# A greasy sheet with a charged rim: notes on a minibinder for a phage tail protein

The target is a phage tail protein from *Vibrio splendidus*, and the sequence used here may be only one domain of it. The binder is a minibinder, a small protein built mostly of strands. Every structure and every ranking below comes out of a structure prediction model, and nobody has tested any of them at the bench.

Target sequence: MAVITIAGEQLIARKQQAKQPLVIREFVLAYVPNLDPLIPPRRDQSLPTSGQIVFRSAPTRSACVNGNEVVYSLILDNTVGNFQFNWLGLVSEEGVLISANHMVVQS

Starting binder sequence: QKIKGLKIKFEDDDDDGFTIPGIYLVELYDDDEDNSYATLYIEAEYKGKKYSFYTTVYYKSPYFIAVLNFKDENGNIIIKVLILSKEFLEKLKQ

The two are predicted to dock like this:
């Protein structure tokens, strides 16, 4: 379940008014205990604690689609180590947590 | 429900074999409150293999963020994030 955070919504509005692109700088993966993937994330949340964060990385790739859509990719092979995650966040180049996503635990 | 396809073409020289043959609007709830959401059914292909997703996106901005999370045939974790315009969602309603 994915949401745009309140901070992300405000950033998007500023970017649109300034005619600037929204740029994702970082994927953040976390393991949040007792997370129900069927419950949407809180829109006023910030990043999980440093102890819950298991992986951070810039996107592997980006692409523009139809001029108005963008795809960001993260590709993880087994060289990144063994960890579980159930939470994904997108952080802008300004350091804003734009979105949060709850998911079934991945390994 | 109307079926709409989205073709994805990367603009750089490095194509990773990812396409989205179809995105379908399954459910839409749109109100003046913070409860607006869309449920999408997304068909994807990655390096010749087919994947499908149901995802619910909550929105109050000109953009929607859909996260596609899957494993390829080698067990690599693939995360694709679509940033979709509200204009794109309006096309799906038709």
């Amino acid at each position: 379940m994915a949401v745009i955070t309140i901070a992300g919504e405000q950033l998007i509005a500023r970017k649109q008014q300034a005619k600037q692109p929204l740029v994702i700088r970082e994927f953040v993966l976390a393991y949040v205990p007792n997370l129900d993937p069927l419950i949407p994330p809180r829109r006023d949340q910030s990043l999980p604690t440093s102890g819950q964060i298991v992986f951070r990385s810039a996107p592997t790739r980006s692409a523009c689609v139809n001029g108005n859509e963008v795809v960001y990719s993260l590709i993880l092979d087994n060289t990144v180590g063994n960890f579980q995650f159930n939470w994904l966040g997108l952080v802008s180049e300004e350091g804003v947590l734009i979105s949060a996503n709850h998911m079934v635990v991945q390994s | 429900q109307k079926i709409k396809g989205l073709k994805i073409k990367f603009e750089d020289d490095d194509d990773d074999g990812f396409t989205i043959p179809g995105i379908y609007l399954v459910e839409l709830y749109d109100d003046d409150e913070d409860n607006s959401y869309a449920t999408l059914y997304i068909e994807a292909e990655y390096k010749g293999k087919k994947y499908s997703f149901y995802t619910t996106v909550y929105y109050k901005s000109p953009y929607f963020i859909a996260v596609l999370n899957f494993k390829d045939e080698n067990g690599n974790i693939i995360i694709k994030v679509l940033i979709l315009s509200k204009e794109f969602l309006e096309k799906l309603k038709q």

The site poses two chemical problems at once. Its middle is greasy: the target's F27, L74, F85, L88 and L90 offer a surface that water covers poorly. Its edges are polar or charged, with E9, R61, E69 and Q106 all within reach. A binder must cover the first without leaving the second unsatisfied.

The starting design lays a strand, binder residues 77 to 83, alongside the target strand that runs from V70 to L76, and the two pair through their backbones. Binder I79 and V81 point into the greasy middle. A neighboring binder strand, from Y63 to N69, reaches across I4, L88 and L90, while binder D14 and D16 sit near the target's R61. This design is the first current lead.

## 1. S61T/P62S

Both mutations sit in the loop that leads into the binder's seventh strand, near the target's E9. The pair ranks better than the start, and it becomes the current lead.

S61 made only light contact with the target's I4, E9 and I12; T61 rests more firmly against I4, E9 and R43. P62 lay against I12 and Q16, whereas S62 hydrogen-bonds to E9 through both its backbone and its side chain. A likely reason for the gain is that serine offers polar groups to a charged glutamate, which proline cannot do. The two changes came together, so their shares are unknown.

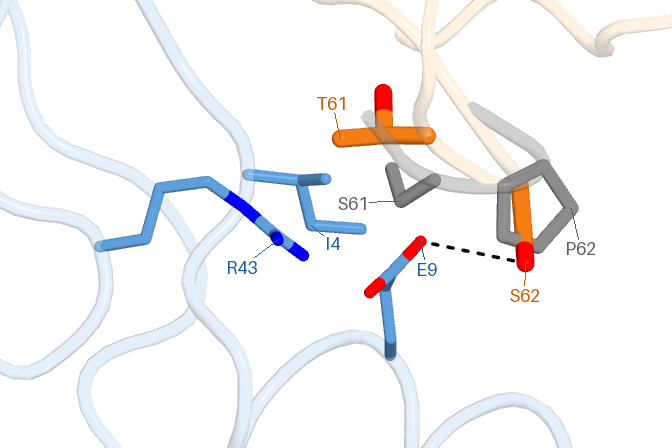
Close-up of S61T/P62S, with the old side chains in gray, the new ones in orange and the target's I4, E9 and R43 in blue. Dashes in these pictures mark polar contacts in a single prediction; the text goes by what most predictions agree on, which may be fewer bonds.

## 2. E11P/L84Y/S85L

E11 is on the binder's second strand and touches nothing on the target. L84 and S85 close the pairing strand, beside the target's E69. With all three changed, the design falls far below the current lead, which stays in place.

The whole binder shifts in the prediction. S85 had held E69 with hydrogen bonds from its backbone and side chain; L85 lies against V71 instead. Y84 leaves E69 for Y72 and L90, and D12 loses its salt bridge with the target's R61. Leucine cannot replace serine's side-chain hydrogen bond, which may be part of the cost, though the shift blurs any single cause.

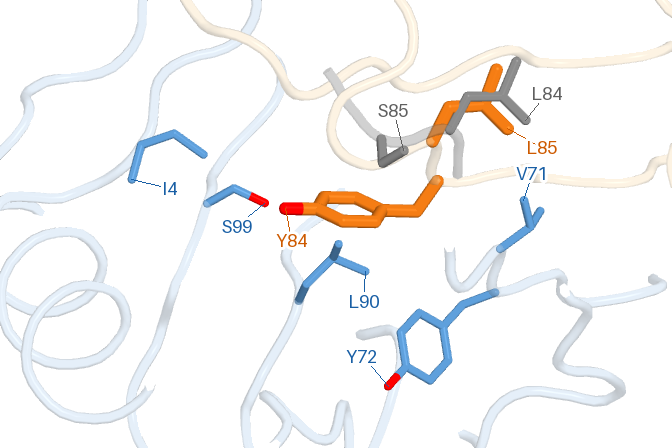
Close-up of L84Y/S85L, with the target's I4, V71, Y72, L90 and S99 drawn.

## 3. D12Y/Y63K/I83F

D12 is on the second strand, in a salt bridge with the target's R61. Y63 opens the seventh strand, and I83 sits in the pairing strand against the target's Y72. The triple mutant comes out ahead in the prediction and is the new current lead.

Y12 gives up the salt bridge and covers A63, V65 and V71. K63 trades contacts with I4, I12 and Q16 for a side-chain hydrogen bond to the backbone of N68. F83 keeps its backbone pairing with V70 and now spreads over V70, Y72, L90 and I98. The inference is that larger aromatic side chains cover more of this greasy surface, but the step does not separate the three changes.

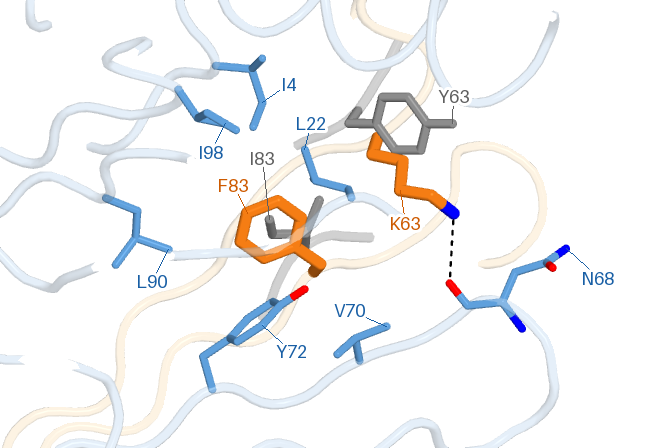
Close-up of I83F and Y63K, with the target's I4, L22, N68, V70, Y72, L90 and I98 drawn.

## 4. F10M/T61I

F10, in a loop, leans on the target's V65, E69 and V71. T61 sits against E9. Replacing both drops the computed binding far below the current lead, which is kept.

The model no longer settles on a way for this variant to bind, so there are no new contacts to compare. Both replacements are greasy, and the old contacts alone do not explain so large a fall.

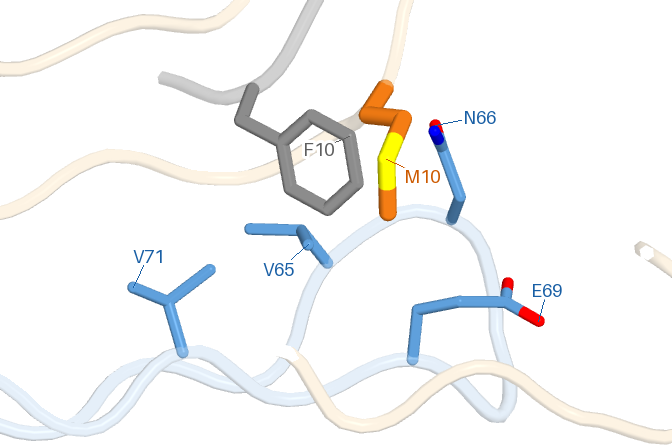
Close-up of F10M, with the target's V65, N66, E69 and V71 drawn.

## 5. Y58F/N69L/N74D

Y58 is on the sixth strand, close to the target's A2, V3 and R43. N69 hydrogen-bonds to Q106, and N74 is in a loop free of target contact. This trio scores below the current lead, which does not change.

F58 still finds greasy company in M1 and V3, along with P40, but the backbone pairing with A2 is gone. L69 touches F85, M103 and Q106 without the hydrogen bond. A plausible cost is that leucine cannot satisfy polar Q106 as asparagine does. D74, like N74, touches nothing.

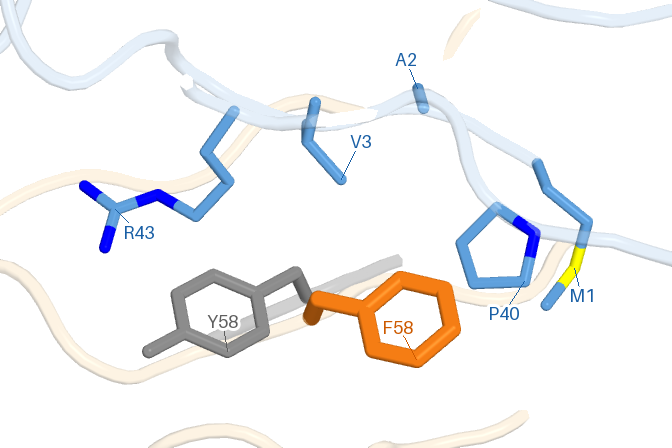
Close-up of Y58F, with the target's M1, A2, V3, P40 and R43 drawn.

## 6. G22Y/Y58F

Y58F returns, this time with G22Y, on a fourth-strand position that does not meet the target. The modelled interaction is about as strong as before, and the current lead stays.

Y22 makes no target contact either. F58 again shifts toward M1, V3 and P40, and the backbone pairing of T56 and residue 58 with A2 disappears. D16 picks up I75, while F88 lets go of E69. Within this pair, then, losing the A2 pairing carries no clear predicted penalty.

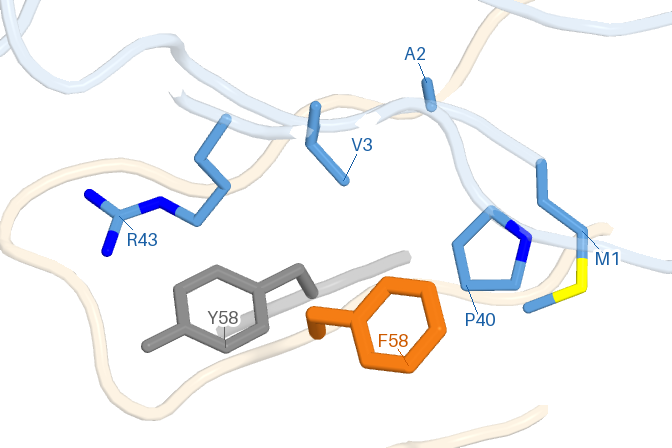
Close-up of Y58F, with the target's M1, A2, V3, P40 and R43 drawn.

## 7. F10E/Y37L

F10 is the loop aromatic over the target's V65, E69 and V71. Y37, on the fifth strand, covers M1 and P40. With these two mutations the computed binding goes down, and the current lead holds.

E10 still reaches V65 and V71 but no longer rests on E69; two negative charges would be expected to repel. L37 keeps M1 and loses P40. Farther off, S62 loses its side-chain hydrogen bond to E9, so the damage is not confined to one spot.

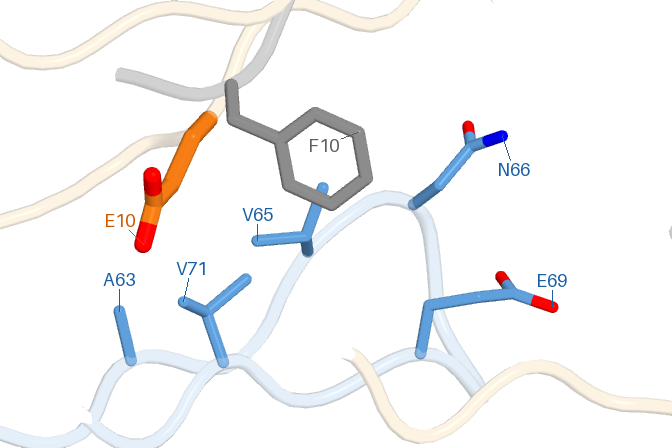
Close-up of F10E, with the target's A63, V65, N66, E69 and V71 drawn.

## 8. Y58H/K80R

Y58 lies beside the target's V3 and R43. K80, on the pairing strand, hydrogen-bonds to S73 and lies along V71. The double mutant ranks far worse, leaving the current lead as it was.

No dependable binding arrangement emerges. K80R preserves the positive charge, so loss of charge there is not the answer, and the contacts do not say which mutation does the harm.

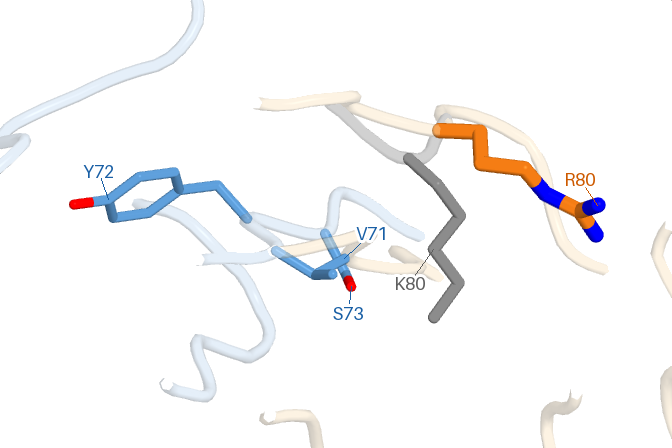
Close-up of K80R, with the target's V71, Y72 and S73 drawn.

## 9. I8A/K9E/F83T

I8 and K9 are on the first strand, away from the target. F83 is the pairing-strand aromatic over V70, Y72, L90 and I98. Together these changes weaken the modelled interaction, and the current lead remains.

T83 keeps the backbone pairing with V70 and adds a side-chain hydrogen bond to V70's backbone. It still touches Y72 but loses L90 and I98. The likely lesson is that one extra hydrogen bond does not repay the greasy surface given up, though I8A and K9E may also contribute.

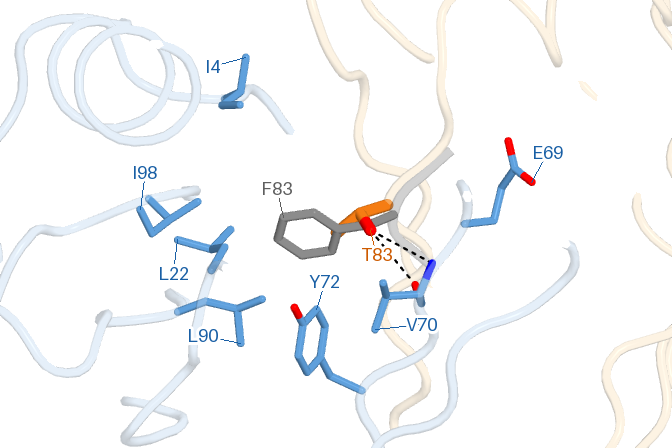
Close-up of F83T, with the target's I4, L22, E69, V70, Y72, L90 and I98 drawn.

## 10. D16L/Y58I/L82Q

D16 is a loop residue that brushes the target's S73 and I75. Y58 sits by V3 and R43, and L82 covers V71. The triple mutant lands far below the current lead, which is retained.

The model finds no reliable placement for it. L82Q puts a polar side chain where a greasy one met V71, a reasonable suspect, but the three changes cannot be told apart.

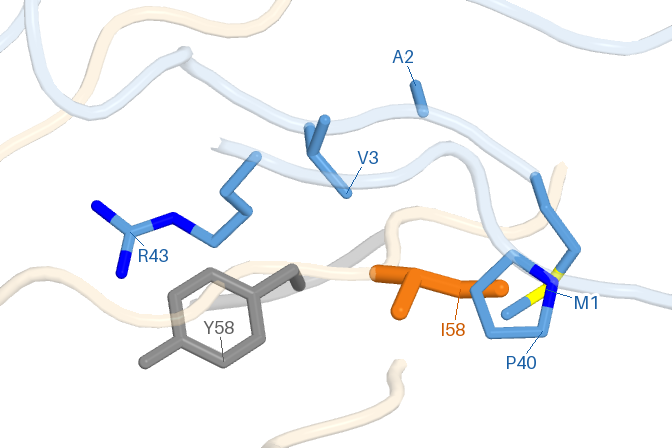
Close-up of Y58I, with the target's M1, A2, V3, P40 and R43 drawn.

## 11. D13H/N69F/I79S

D13 points away from the target. N69 hydrogen-bonds to Q106, and I79 sits in the greasy middle against F27, L29, L74, F85 and L88. This combination comes out behind, and the current lead stands.

S79 keeps only its backbone pairing with L74. F69 moves onto F85 and L88 and drops Q106. Serine is too small and polar to fill isoleucine's place, which probably accounts for some of the loss.

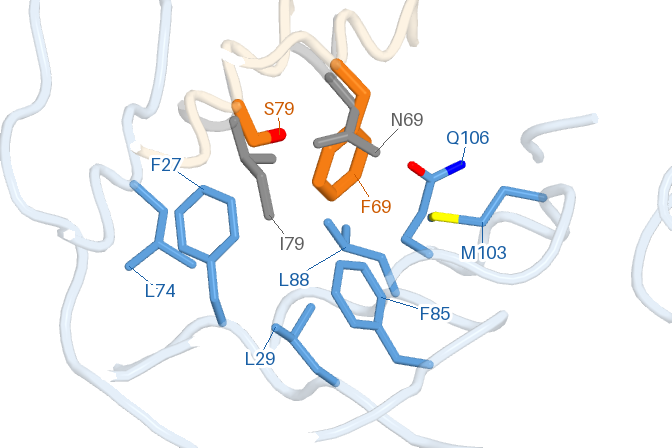
Close-up of I79S and N69F, with the target's F27, L29, L74, F85, L88, M103 and Q106 drawn.

## 12. Y12F/D13M

Y12 covers the target's A63, V65 and V71; its neighbor D13 has no target contact. Mutating both sends the prediction far below the current lead, which is unchanged.

Y12F removes only a hydroxyl, and D13M replaces a charge with a greasy side chain. The model gives no trustworthy pose, and the earlier contacts do not explain why so modest a change at the interface should cost so much.

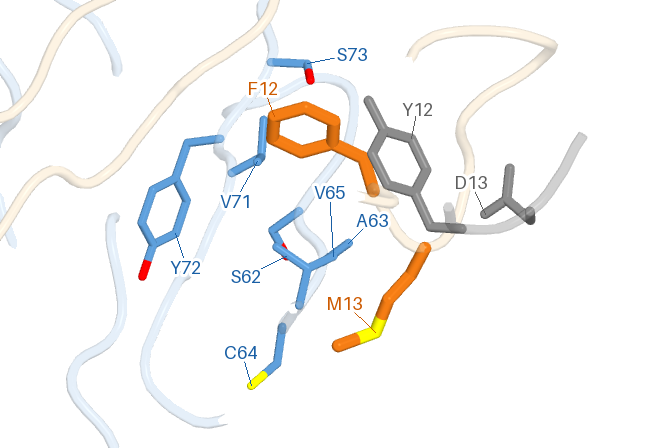
Close-up of Y12F/D13M, with the target's S62, A63, C64, V65, V71, Y72 and S73 drawn.

## 13. G22Y/Y58F/F64S

This step repeats the G22Y/Y58F pair and adds F64S, on the seventh strand, where F64 only grazes the target's I4. The trio scores above the current lead and replaces it.

S64 touches nothing on the target, and neither does Y22. F58 rests on M1, T61 swaps E9 for I4, and D14 and D16 reach R61 and I75. Because the same pair without F64S had ranked level with the same lead, the predicted gain follows the addition of F64S. Perhaps a bulky greasy side chain with so little target to cover is better replaced by a small polar one.

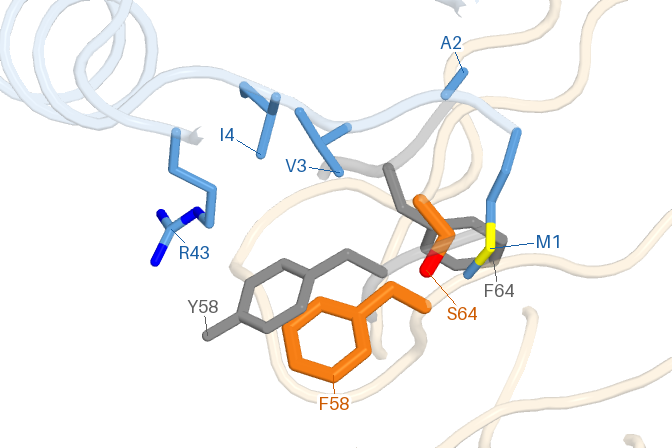
Close-up of Y58F and F64S, with the target's M1, A2, V3, I4 and R43 drawn.

## 14. I65D/K71E/F88H

I65 fits against the target's A2, V3, I4 and S99. K71 hydrogen-bonds to the backbone of S107, and F88, on the helix, rests on E69. Changing all three ranks far worse, so the current lead carries on.

The predicted complex loses its definition. I65D places a negative charge among greasy neighbors, which is likely to be costly, but K71E and F88H alter contacts too.

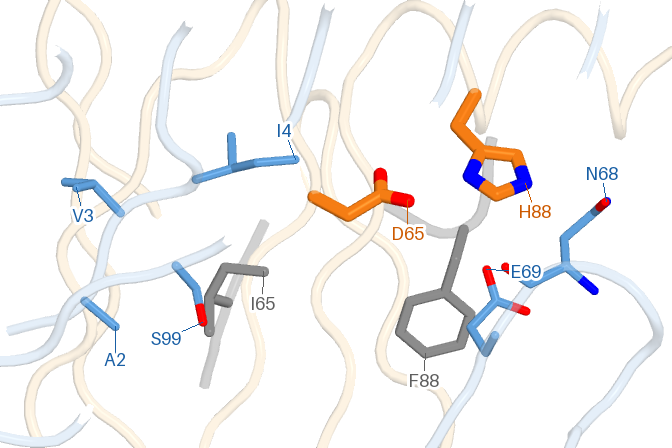
Close-up of I65D and F88H, with the target's A2, V3, I4, N68, E69 and S99 drawn.

## 15. Y12V/N76Q/S85A

Y12 covers A63, V65 and V71. N76 meets D77 and hydrogen-bonds to the backbone of N78, and S85 holds E69. The three mutations lower the computed binding, and the current lead is not displaced.

V12 reaches only A63. Q76 gains I75 but loses the N78 hydrogen bond, and A85 keeps just its backbone bond to E69. Valine's smaller size probably explains the shrunken contact at position 12; how the loss divides among the three is open.

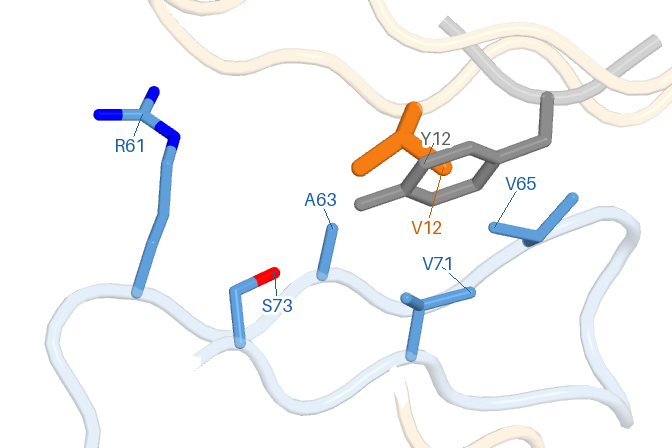
Close-up of Y12V, with the target's R61, A63, V65, V71 and S73 drawn.

## 16. F10Y/N74Y/N76Q

F10 lies on the target's V65 and E69, N74 grazes N78, and N76 again bonds to N78's backbone. The triple mutant ranks worse than the current lead, which is kept.

Y10 stays on E69 and gains a backbone hydrogen bond to N66, but leaves V65. Y74 loses touch with the target, Q76 again drops the N78 bond, and F88 parts from E69. These scattered losses may outweigh the one gain.

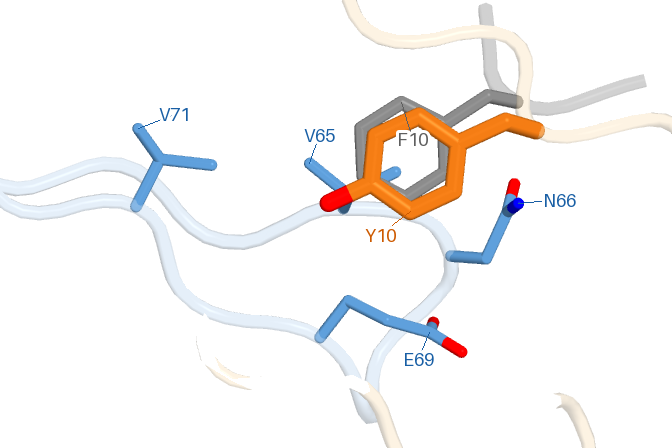
Close-up of F10Y, with the target's V65, N66, E69 and V71 drawn.

## The design that ranks highest

The best design overall is the lead from step 13. It carries S61T, P62S, D12Y, Y63K, I83F, G22Y, Y58F and F64S, and it ranks far better than the start in the prediction.

Final binder sequence: QKIKGLKIKFEYDDDDGFTIPYIYLVELYDDDEDNSYATLYIEAEYKGKKYSFYTTVFYKTSKSIAVLNFKDENGNIIIKVLFLSKEFLEKLKQ

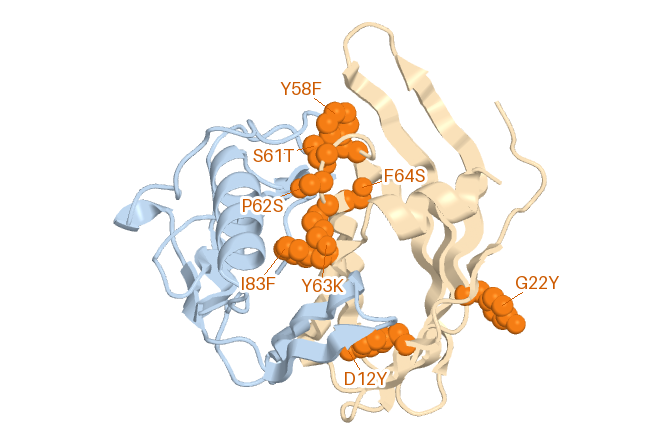
The whole final complex, with the target in pale blue, the binder in pale orange and the side chains that differ from the start as orange spheres.

## What this target wants from a binder

The predictions favor a binder strand paired with the target's V70 to L76, with greasy side chains facing the middle. Position 79 suits isoleucine, and position 83 suits phenylalanine: serine at the first and threonine at the second both appear in weaker designs. Position 65 also looks like a place for a greasy side chain, though its one replacement, aspartate, was tried alongside other changes.

Around the target's A63, V65 and V71, aromatics do best. Tyrosine at 12 arrived in a stronger design, while phenylalanine and valine there came in weaker ones. Phenylalanine at 10 outlasted methionine, glutamate and tyrosine, always with companion mutations.

At the rim, polar side chains should match their partners. Serine at 62 and 85 serves E9 and E69, asparagine at 69 serves Q106, and asparagine at 76 serves the backbone of N78. The aspartates at 14, 15 and 16 surround positively charged R61. Lysine suits 80 and 71, where the only replacements tried came in much weaker combinations.

Some positions are more forgiving. Phenylalanine is tolerated at 58, even without backbone pairing to A2, whereas histidine and isoleucine appeared there only in much weaker groups. At 64, serine is favored over phenylalanine, and this is the clearest single-residue result.

What to avoid, then, is polar or undersized side chains in the greasy middle, greasy ones where a rim hydrogen bond is needed, and bulky greasy ones with little target to cover. Most mutations were tried in groups, so these remain predicted tendencies, best tested one residue at a time.